The target is a YopX family protein from Bacillales. The site considered here is a patchwork of loops, strands and helical turns, where basic and polar side chains lie beside hydrophobic ones. The binder is a nanobody, numbered sequentially along its chain rather than by an antibody scheme. All structures and outcomes below come from computation, not from experiment.

Target sequence: MLTQYTGLKDKYGVEIYESDIALDPNKNIKGVICYDCHQARYKFVPLSLYHSNAGDGGWSGFELNVNRRLPEVIGNIYQNPDLLEEAR

Starting nanobody: QVQLQESGGGLVQPGGSLRLSCAASGSAFSRANFGWYRQDPGKGRELVALIYTDGDTDYAGSVKGRFTISRDNAKNTVYLEMSSLKPEDTAVYYCNADDVYTDASNENFWGQGTQVTVSS

A model of the two together, with the target as the first chain:
């Protein structure tokens, strides 16, 4: 599966791609990197919002941009589906 | 830097209602997104509701239609109004600000939270 490079790297220099699963170490939550077609930007989408998404091309969550502490890539939805499990 | 204090938790019966408050201090309230999170001891946190600077909101599927997040910029306060409470809503609830800037000193100050217990 080909996924889009966001143009951003996490603090360890790992390139961040669409469909990556990442950890926000500050909030201690996992999320998926998604492209929001309505706002034309990449977002870190917490898992609770990822699972409840309406499927219309829009995504809730936090903008992924250079002005924010970027999350740490820990996998992706294709190779690491177990990481999509919520504690609740 | 934003400092946050949660209040309003308590013990309620199933079907009951509570309103949580998050008093924020610091200079950047109006420029921050805010979220309510919940956590059982020893487990990961779940984002429950998110409110953006423009007032738009998002909710976890498990609470949509039952919980309402709001903000009052004049009081620097974020609220979570919870209705139709269920035992599975039992948790410690925390509020936290989204980092709006690359501010390394904006440590995620997590207070003690406020306990919500839903039980008959």
């Amino acid at each position: 599966m080909l996924t889009q490079y966001t143009g951003l790297k996490d603090k360890y220099g790992v390139e961040i791609y669409e469909s990556d699963i990442a950890l926000d170490p500050n909030k201690n939550i996992k999320g998926v990197i998604c492209y929001d077609c309505h706002q034309a930007r990449y977002k870190f989408v917490p898992l609770s919002l990822y699972h409840s998404n309406a499927g219309d091309g829009g995504w809730s969550g936090f903008e992924l941009n250079v002005n924010r502490r970027l999350p740490e890539v820990i996998g992706n939805i294709y190779q690491n589906p177990d990481l999509l499990e919520e504690a609740r | 830097q934003v400092q946050l204090q949660e209040s309003g938790g308590g013990l309620v019966q199933p079907g009951g209602s509570l309103r949580l408050s998050c008093a924020a201090s610091g200079s950047a309230f109006s420029r921050a997104n805010f979220g309510w999170y919940r956590q059982d001891p020893g487990k990961g946190r779940e984002l429950v509701a998110l409110i953006y600077t423009d007032g738009d909101t998002d909710y976890a599927g498990s609470v949509k239609g039952r919980f309402t997040i709001s903000r009052d910029n004049a009081k620097n306060t974020v609220y979570l109004e919870m209705s139709s409470l269920k035992p599975e809503d039992t948790a410690v609830y925390y509020c936290n600000a989204d980092d709006v800037y690359t501010d390394a000193s904006n440590e995620n100050f997590w207070g003690q939270g406020t306990q919500v217990t839903v039980s008959s």

The starting design serves as the current lead until a candidate outperforms it. The first candidate carries D98E in CDR3, where the binder's Asp98 rests against the target's Phe62 and forms a salt bridge with its Arg68. The replacement may render the binder far less potent at binding the target. The model finds no reliable arrangement for the complex. Glutamate keeps the charge but is a methylene longer, which suggests that the reach of the side chain matters here.

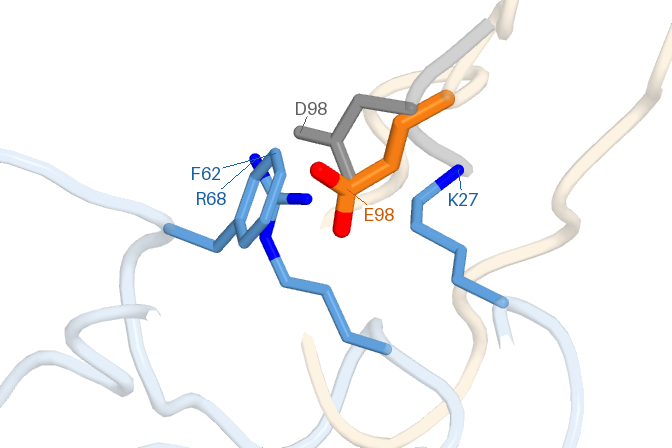
D98E laid onto the earlier design's pose near target Lys27, Phe62 and Arg68, with the old side chain gray, the new one orange and target residues blue. Only one of the repeated predictions is pictured each time, with dashes for its possible hydrogen bonds; the text goes by what most predictions agree on, which may be fewer bonds.

Y52Q changes CDR2, where Tyr52 hydrogen bonds to the backbone of the target's Gly61. The predicted affinity is improved, and this candidate becomes the current lead. Gln52 makes no lasting contact with the target, so the bond appears dispensable, but the contacts do not explain the gain.

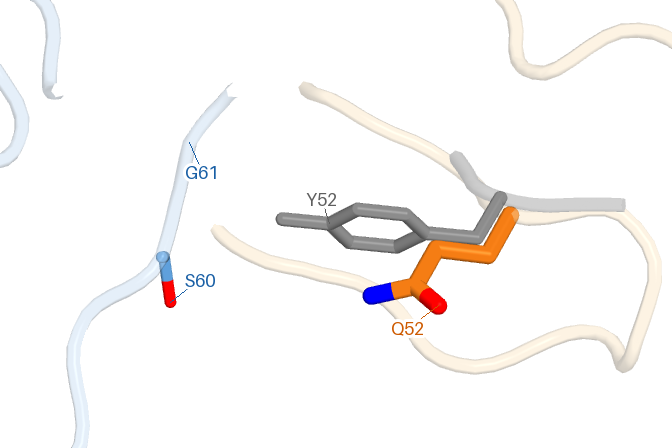
Y52Q with target Ser60 and Gly61.

D98A shortens the aspartate that meets the target's Phe62 and Arg68 to a methyl group. The predicted outcome is a large loss of affinity, with no dependable binding geometry. Alanine cannot pair with arginine, so the missing salt bridge is a likely cause.

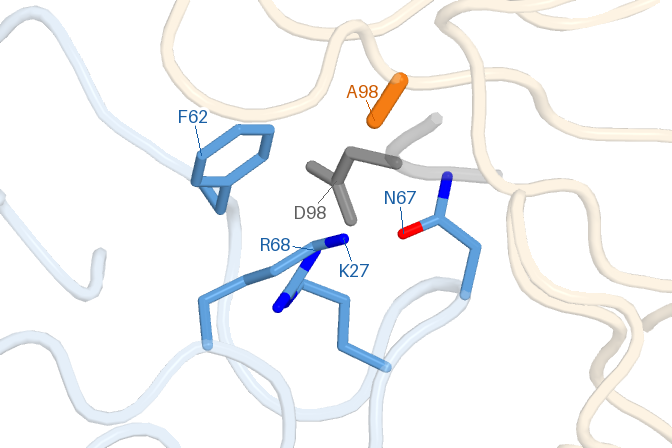
D98A with target Lys27, Phe62, Asn67 and Arg68.

D98Y puts a phenol ring at the same spot beside Phe62 and Arg68. Upon this replacement, the complex is expected to form much less readily, and its arrangement is uncertain. A ring could in principle stack with either target residue, but apparently cannot stand in for a compact carboxylate.

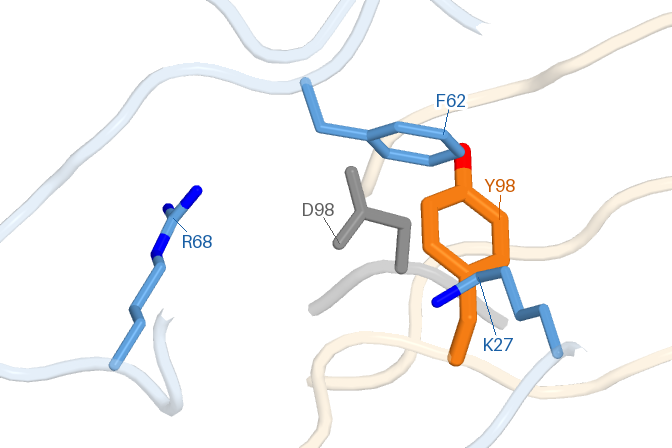
D98Y with target Lys27, Phe62 and Arg68.

D98W offers Phe62 and Arg68 a still larger ring in place of the aspartate. It may leave the binder much less potent than the current lead. Again the model cannot settle on a complex, suggesting that extra hydrophobic surface is no substitute for the right charge and fit.

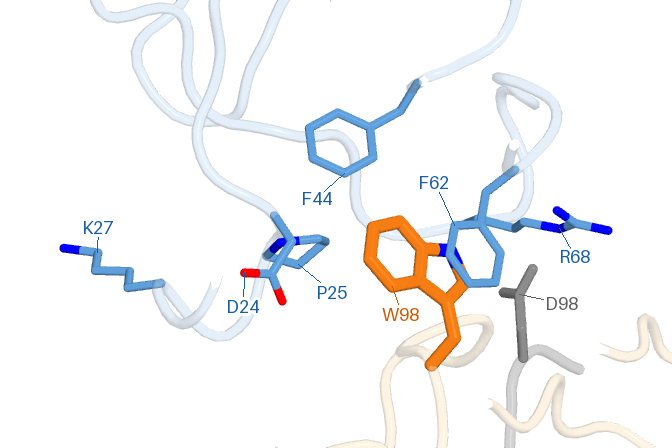
D98W with target Asp24, Pro25, Lys27, Phe44, Phe62 and Arg68.

D58F alters CDR2, where Asp58 lies against the target's Leu49 and Ser60 and hydrogen bonds to the serine. The computed affinity is compromised. Phe58 touches the same residues but cannot make the hydrogen bond, which is probably worth more than a ring beside the leucine.

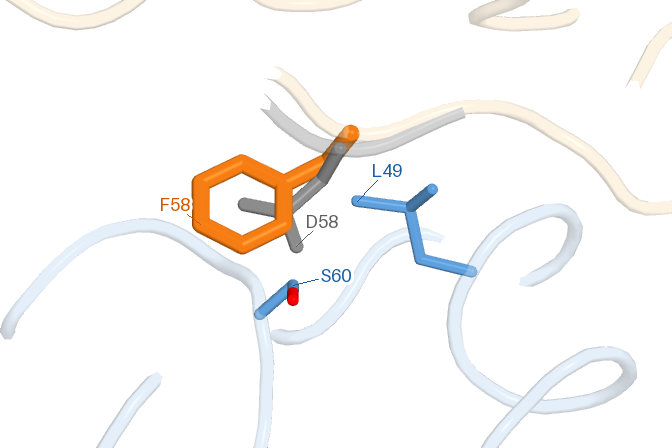
D58F with target Leu49 and Ser60.

L50V+D98S changes Leu50 in CDR2, which contacts the target's Phe62, along with Asp98, which contacts Phe62 and Arg68. The prediction is a large loss of affinity, and no trustworthy complex emerges. Losing the aspartate could be enough, given the earlier candidates, but the effect of the shorter valine cannot be separated out.

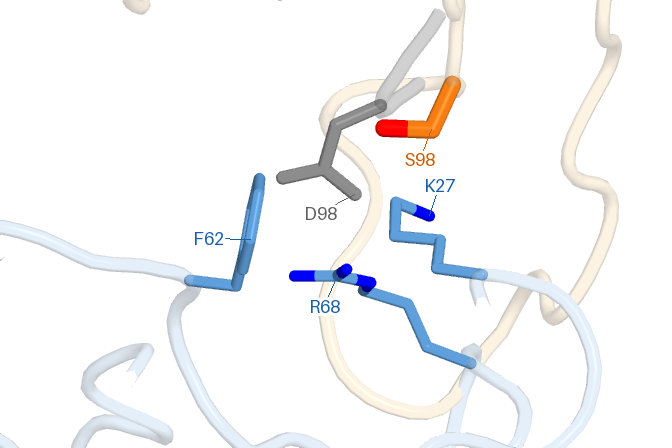
D98S laid onto the earlier design's pose near target Lys27, Phe62 and Arg68.

In Y59I+D103R, both original residues are peripheral: Tyr59 in CDR2 grazes the target's Leu49 and Ser52, and Asp103 in CDR3 grazes its Arg68 and Arg69. With this pair, the modelled complex forms less readily. Ile59 stays marginal, while Arg103 settles against the target's Asn67. The binder's Asp98 loses touch with Phe62, and its Trp110 loses a hydrogen bond to the backbone of Asn26. A positive charge near the target's arginines may unsettle CDR3, though either replacement could be responsible.

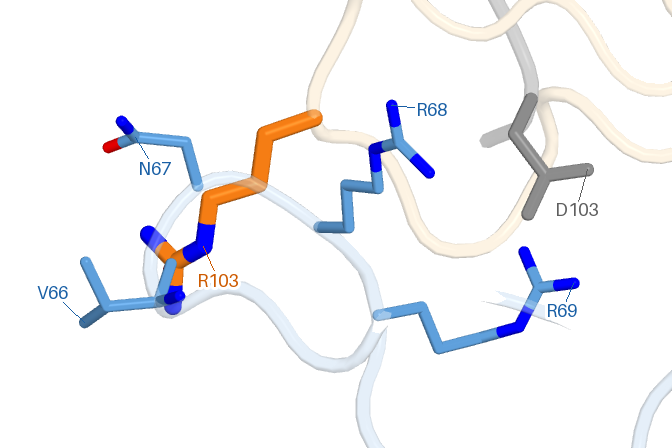
D103R, with the old binder laid onto the new pose, near target Val66, Asn67, Arg68 and Arg69.

N96L replaces a CDR3 asparagine that hydrogen bonds to the target's Lys27 in the starting design but only brushes it in the current lead. This may render the binder far less potent, and the model yields no convincing complex. So faint a contact does not explain so large an effect. Perhaps the asparagine supports the shape of the loop, or leucine sits poorly beside a charged lysine.

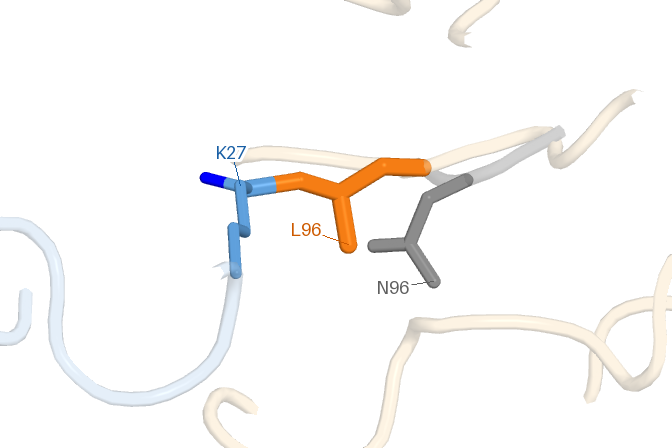
N96L with target Lys27.

N108Y lies near the other end of CDR3, where Asn108 makes only glancing contact with the target's Asn26. The predicted affinity is essentially unaltered, and the current lead stays. Tyr108 finds no persistent partner, so it seems that little is given up or gained.

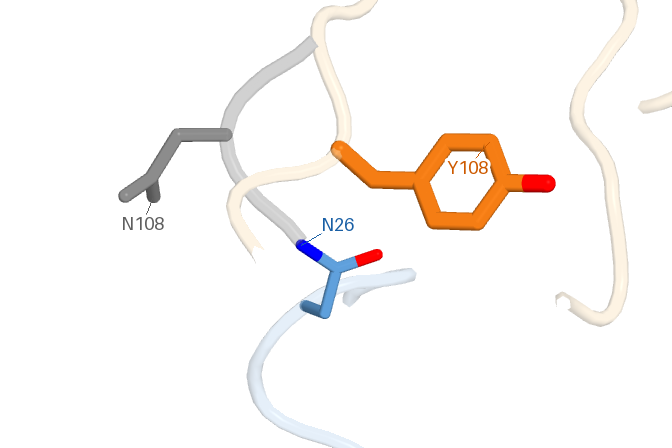
N108Y with target Asn26.

T102A trims a CDR3 threonine that has no regular contact with the target. The predicted outcome is a gain of affinity, and the candidate becomes the current lead, carrying Y52Q with it. The backbones of the binder's Ala102 and Asp99 now hydrogen bond to the target's Arg68, and Ala104 leans on that arginine, although Asp98 loses contact with Phe62. Removing a β-branched side chain may let the loop fold more closely around Arg68.

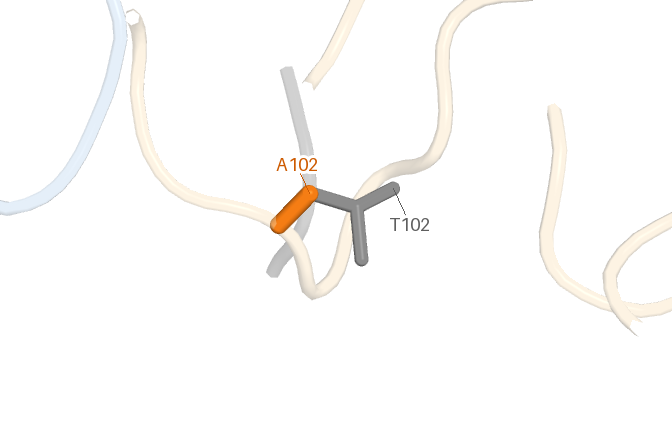
T102A, with no target residue close enough to be drawn.

N108Y is now tested in this new setting, where Asn108 rests on the target's Asn26 and hydrogen bonds to its Lys27. Here the complex is predicted to form less readily. Tyr108 merely skims Asn26. Asp98 regains Phe62 but loses a salt bridge it makes with Lys27 in the current lead, and the backbone bonds from Asp99 and Ala102 to Arg68 disappear. The same replacement probably costs more now because the asparagine has a useful contact to lose.

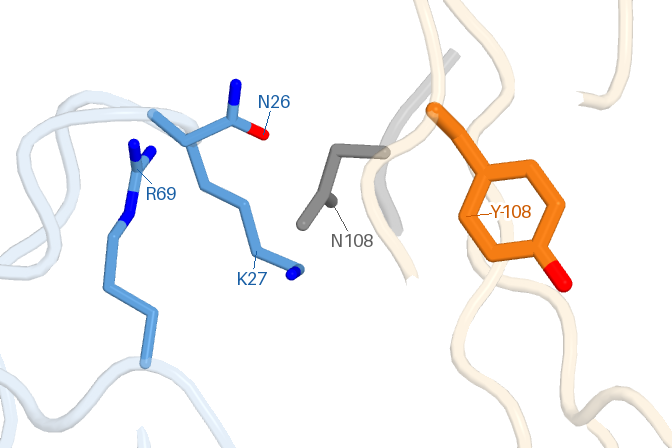
N108Y with target Asn26, Lys27 and Arg69.

Q52A+N108D shortens Gln52, which has no stable target contact, and puts a charge on the residue that meets Asn26 and Lys27. The pair may render the binder more potent, and it is carried forward with T102A as the current lead. Ala52 stays clear of the target, while Asp108 lies against Lys27 and forms a salt bridge with it, despite the like charge of the target's Asp24 nearby. The binder's Leu50 gains contact with Leu49 and Asp98 returns to Phe62, but Ala102 loses its bond to Arg68. The new salt bridge is a plausible reason, though neither replacement is tested alone.

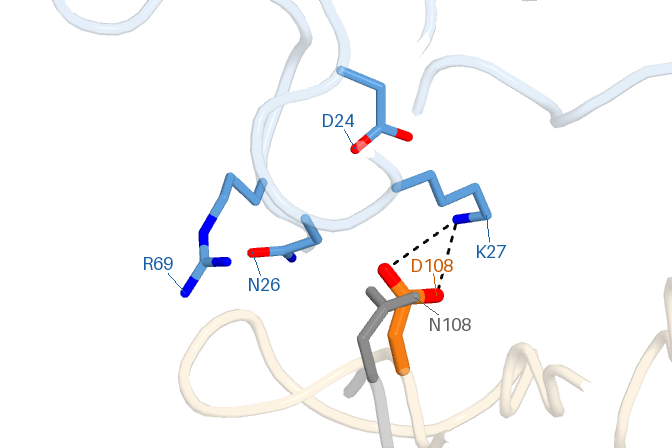
N108D with target Asp24, Asn26, Lys27 and Arg69.

A104D+E107Y changes two CDR3 residues facing the target's arginines. Ala104 touches Arg68 and hydrogen bonds through its backbone to Arg69. Glu107 lies along both, with a salt bridge to Arg68 and a hydrogen bond to the backbone of Arg69. The computed affinity is about the same, so the pair is not kept. Asp104 makes a backbone-to-backbone bond with the target's Asn67, and Tyr107 hydrogen bonds to Asn26 while resting on Arg68. Asp99 loses its bond to Arg68. The new contacts seem roughly to offset the lost ones.

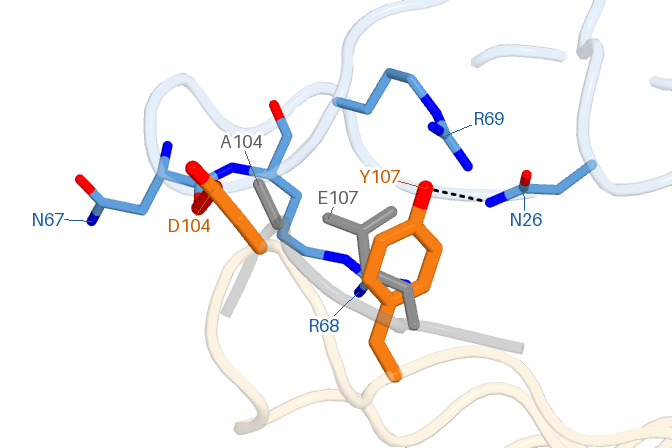
A104D+E107Y with target Asn26, Asn67, Arg68 and Arg69.

D108G removes the side chain that pairs with the target's Lys27 and sits near its Asp24. The predicted outcome is a loss of affinity. Gly108 only brushes Asn26, and Ala104 slips off Arg68, although Leu50 gains contact with Ser60 and Trp110 bonds to the backbone of Asn26. The salt bridge apparently outweighs any repulsion from Asp24, and glycine may also loosen the loop.

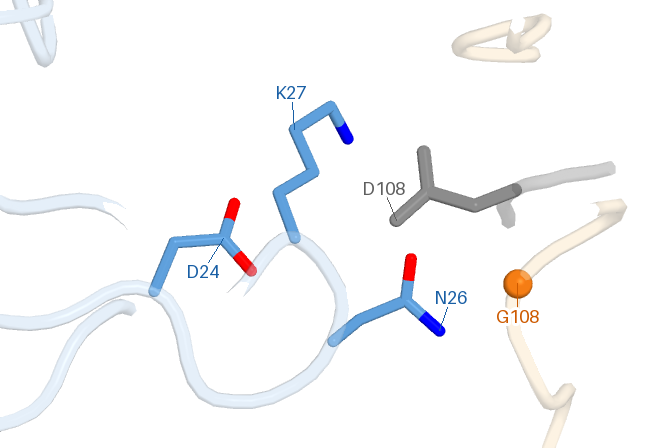
D108G with target Asp24, Asn26 and Lys27.

D98P replaces the aspartate that, in the current lead, bridges to both Lys27 and Arg68 while touching Phe62. Upon this replacement, the complex is expected to form far less readily, and the model cannot place the binder with any certainty. Proline removes the charge and constrains the backbone, and either could be disruptive.

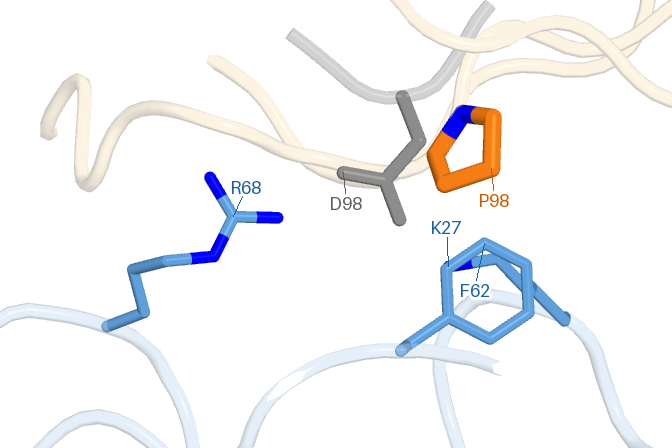
D98P laid onto the earlier design's pose near target Lys27, Phe62 and Arg68.

The best design overall is the starting nanobody with Y52A+T102A+N108D. It is predicted to bind far better than the start, and its interface is modelled with confidence.

Final nanobody: QVQLQESGGGLVQPGGSLRLSCAASGSAFSRANFGWYRQDPGKGRELVALIATDGDTDYAGSVKGRFTISRDNAKNTVYLEMSSLKPEDTAVYYCNADDVYADASNEDFWGQGTQVTVSS

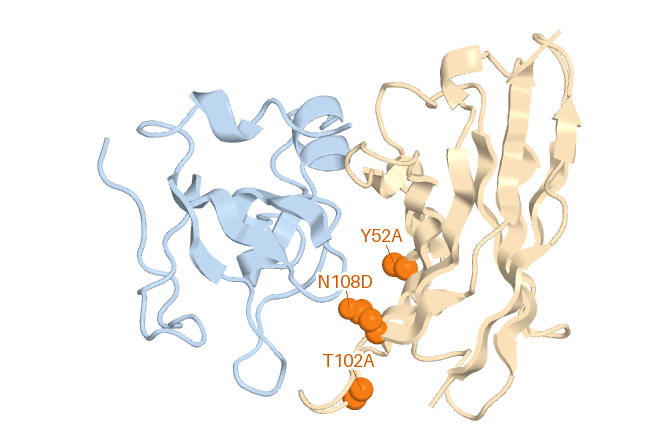
The whole final complex, with the target pale blue, the binder pale orange and the side chains that differ from the start as orange spheres.

For this target, the predictions favor an acidic CDR3 facing the target's Lys27 and Arg68. Binder position 98 needs aspartate, since every alternative tried fares far worse, even glutamate. Position 108 is best served by aspartate paired with Lys27, and alanine at 102 appears to help the loop's backbone reach Arg68. Glu107 also engages that arginine, although positions 104 and 107 tolerate a joint change. In CDR2, the predictions favor a hydrogen-bonding aspartate at 58 for the target's Ser60, while position 52 needs no target contact.

The framework completes the modelled interface, though no candidate tests it. The binder's Tyr37 and Trp110 lie against the target's Lys27, Leu47 meets Pro46 and Leu49, and Asp40 and Glu46 pair with Arg88. The changes to avoid are replacing Asp98, putting leucine at 96 or phenylalanine at 58, and using tyrosine or glycine at 108 once that position engages Lys27. A positive charge at 103, near the target's arginines, is also suspect, though it is never tested alone.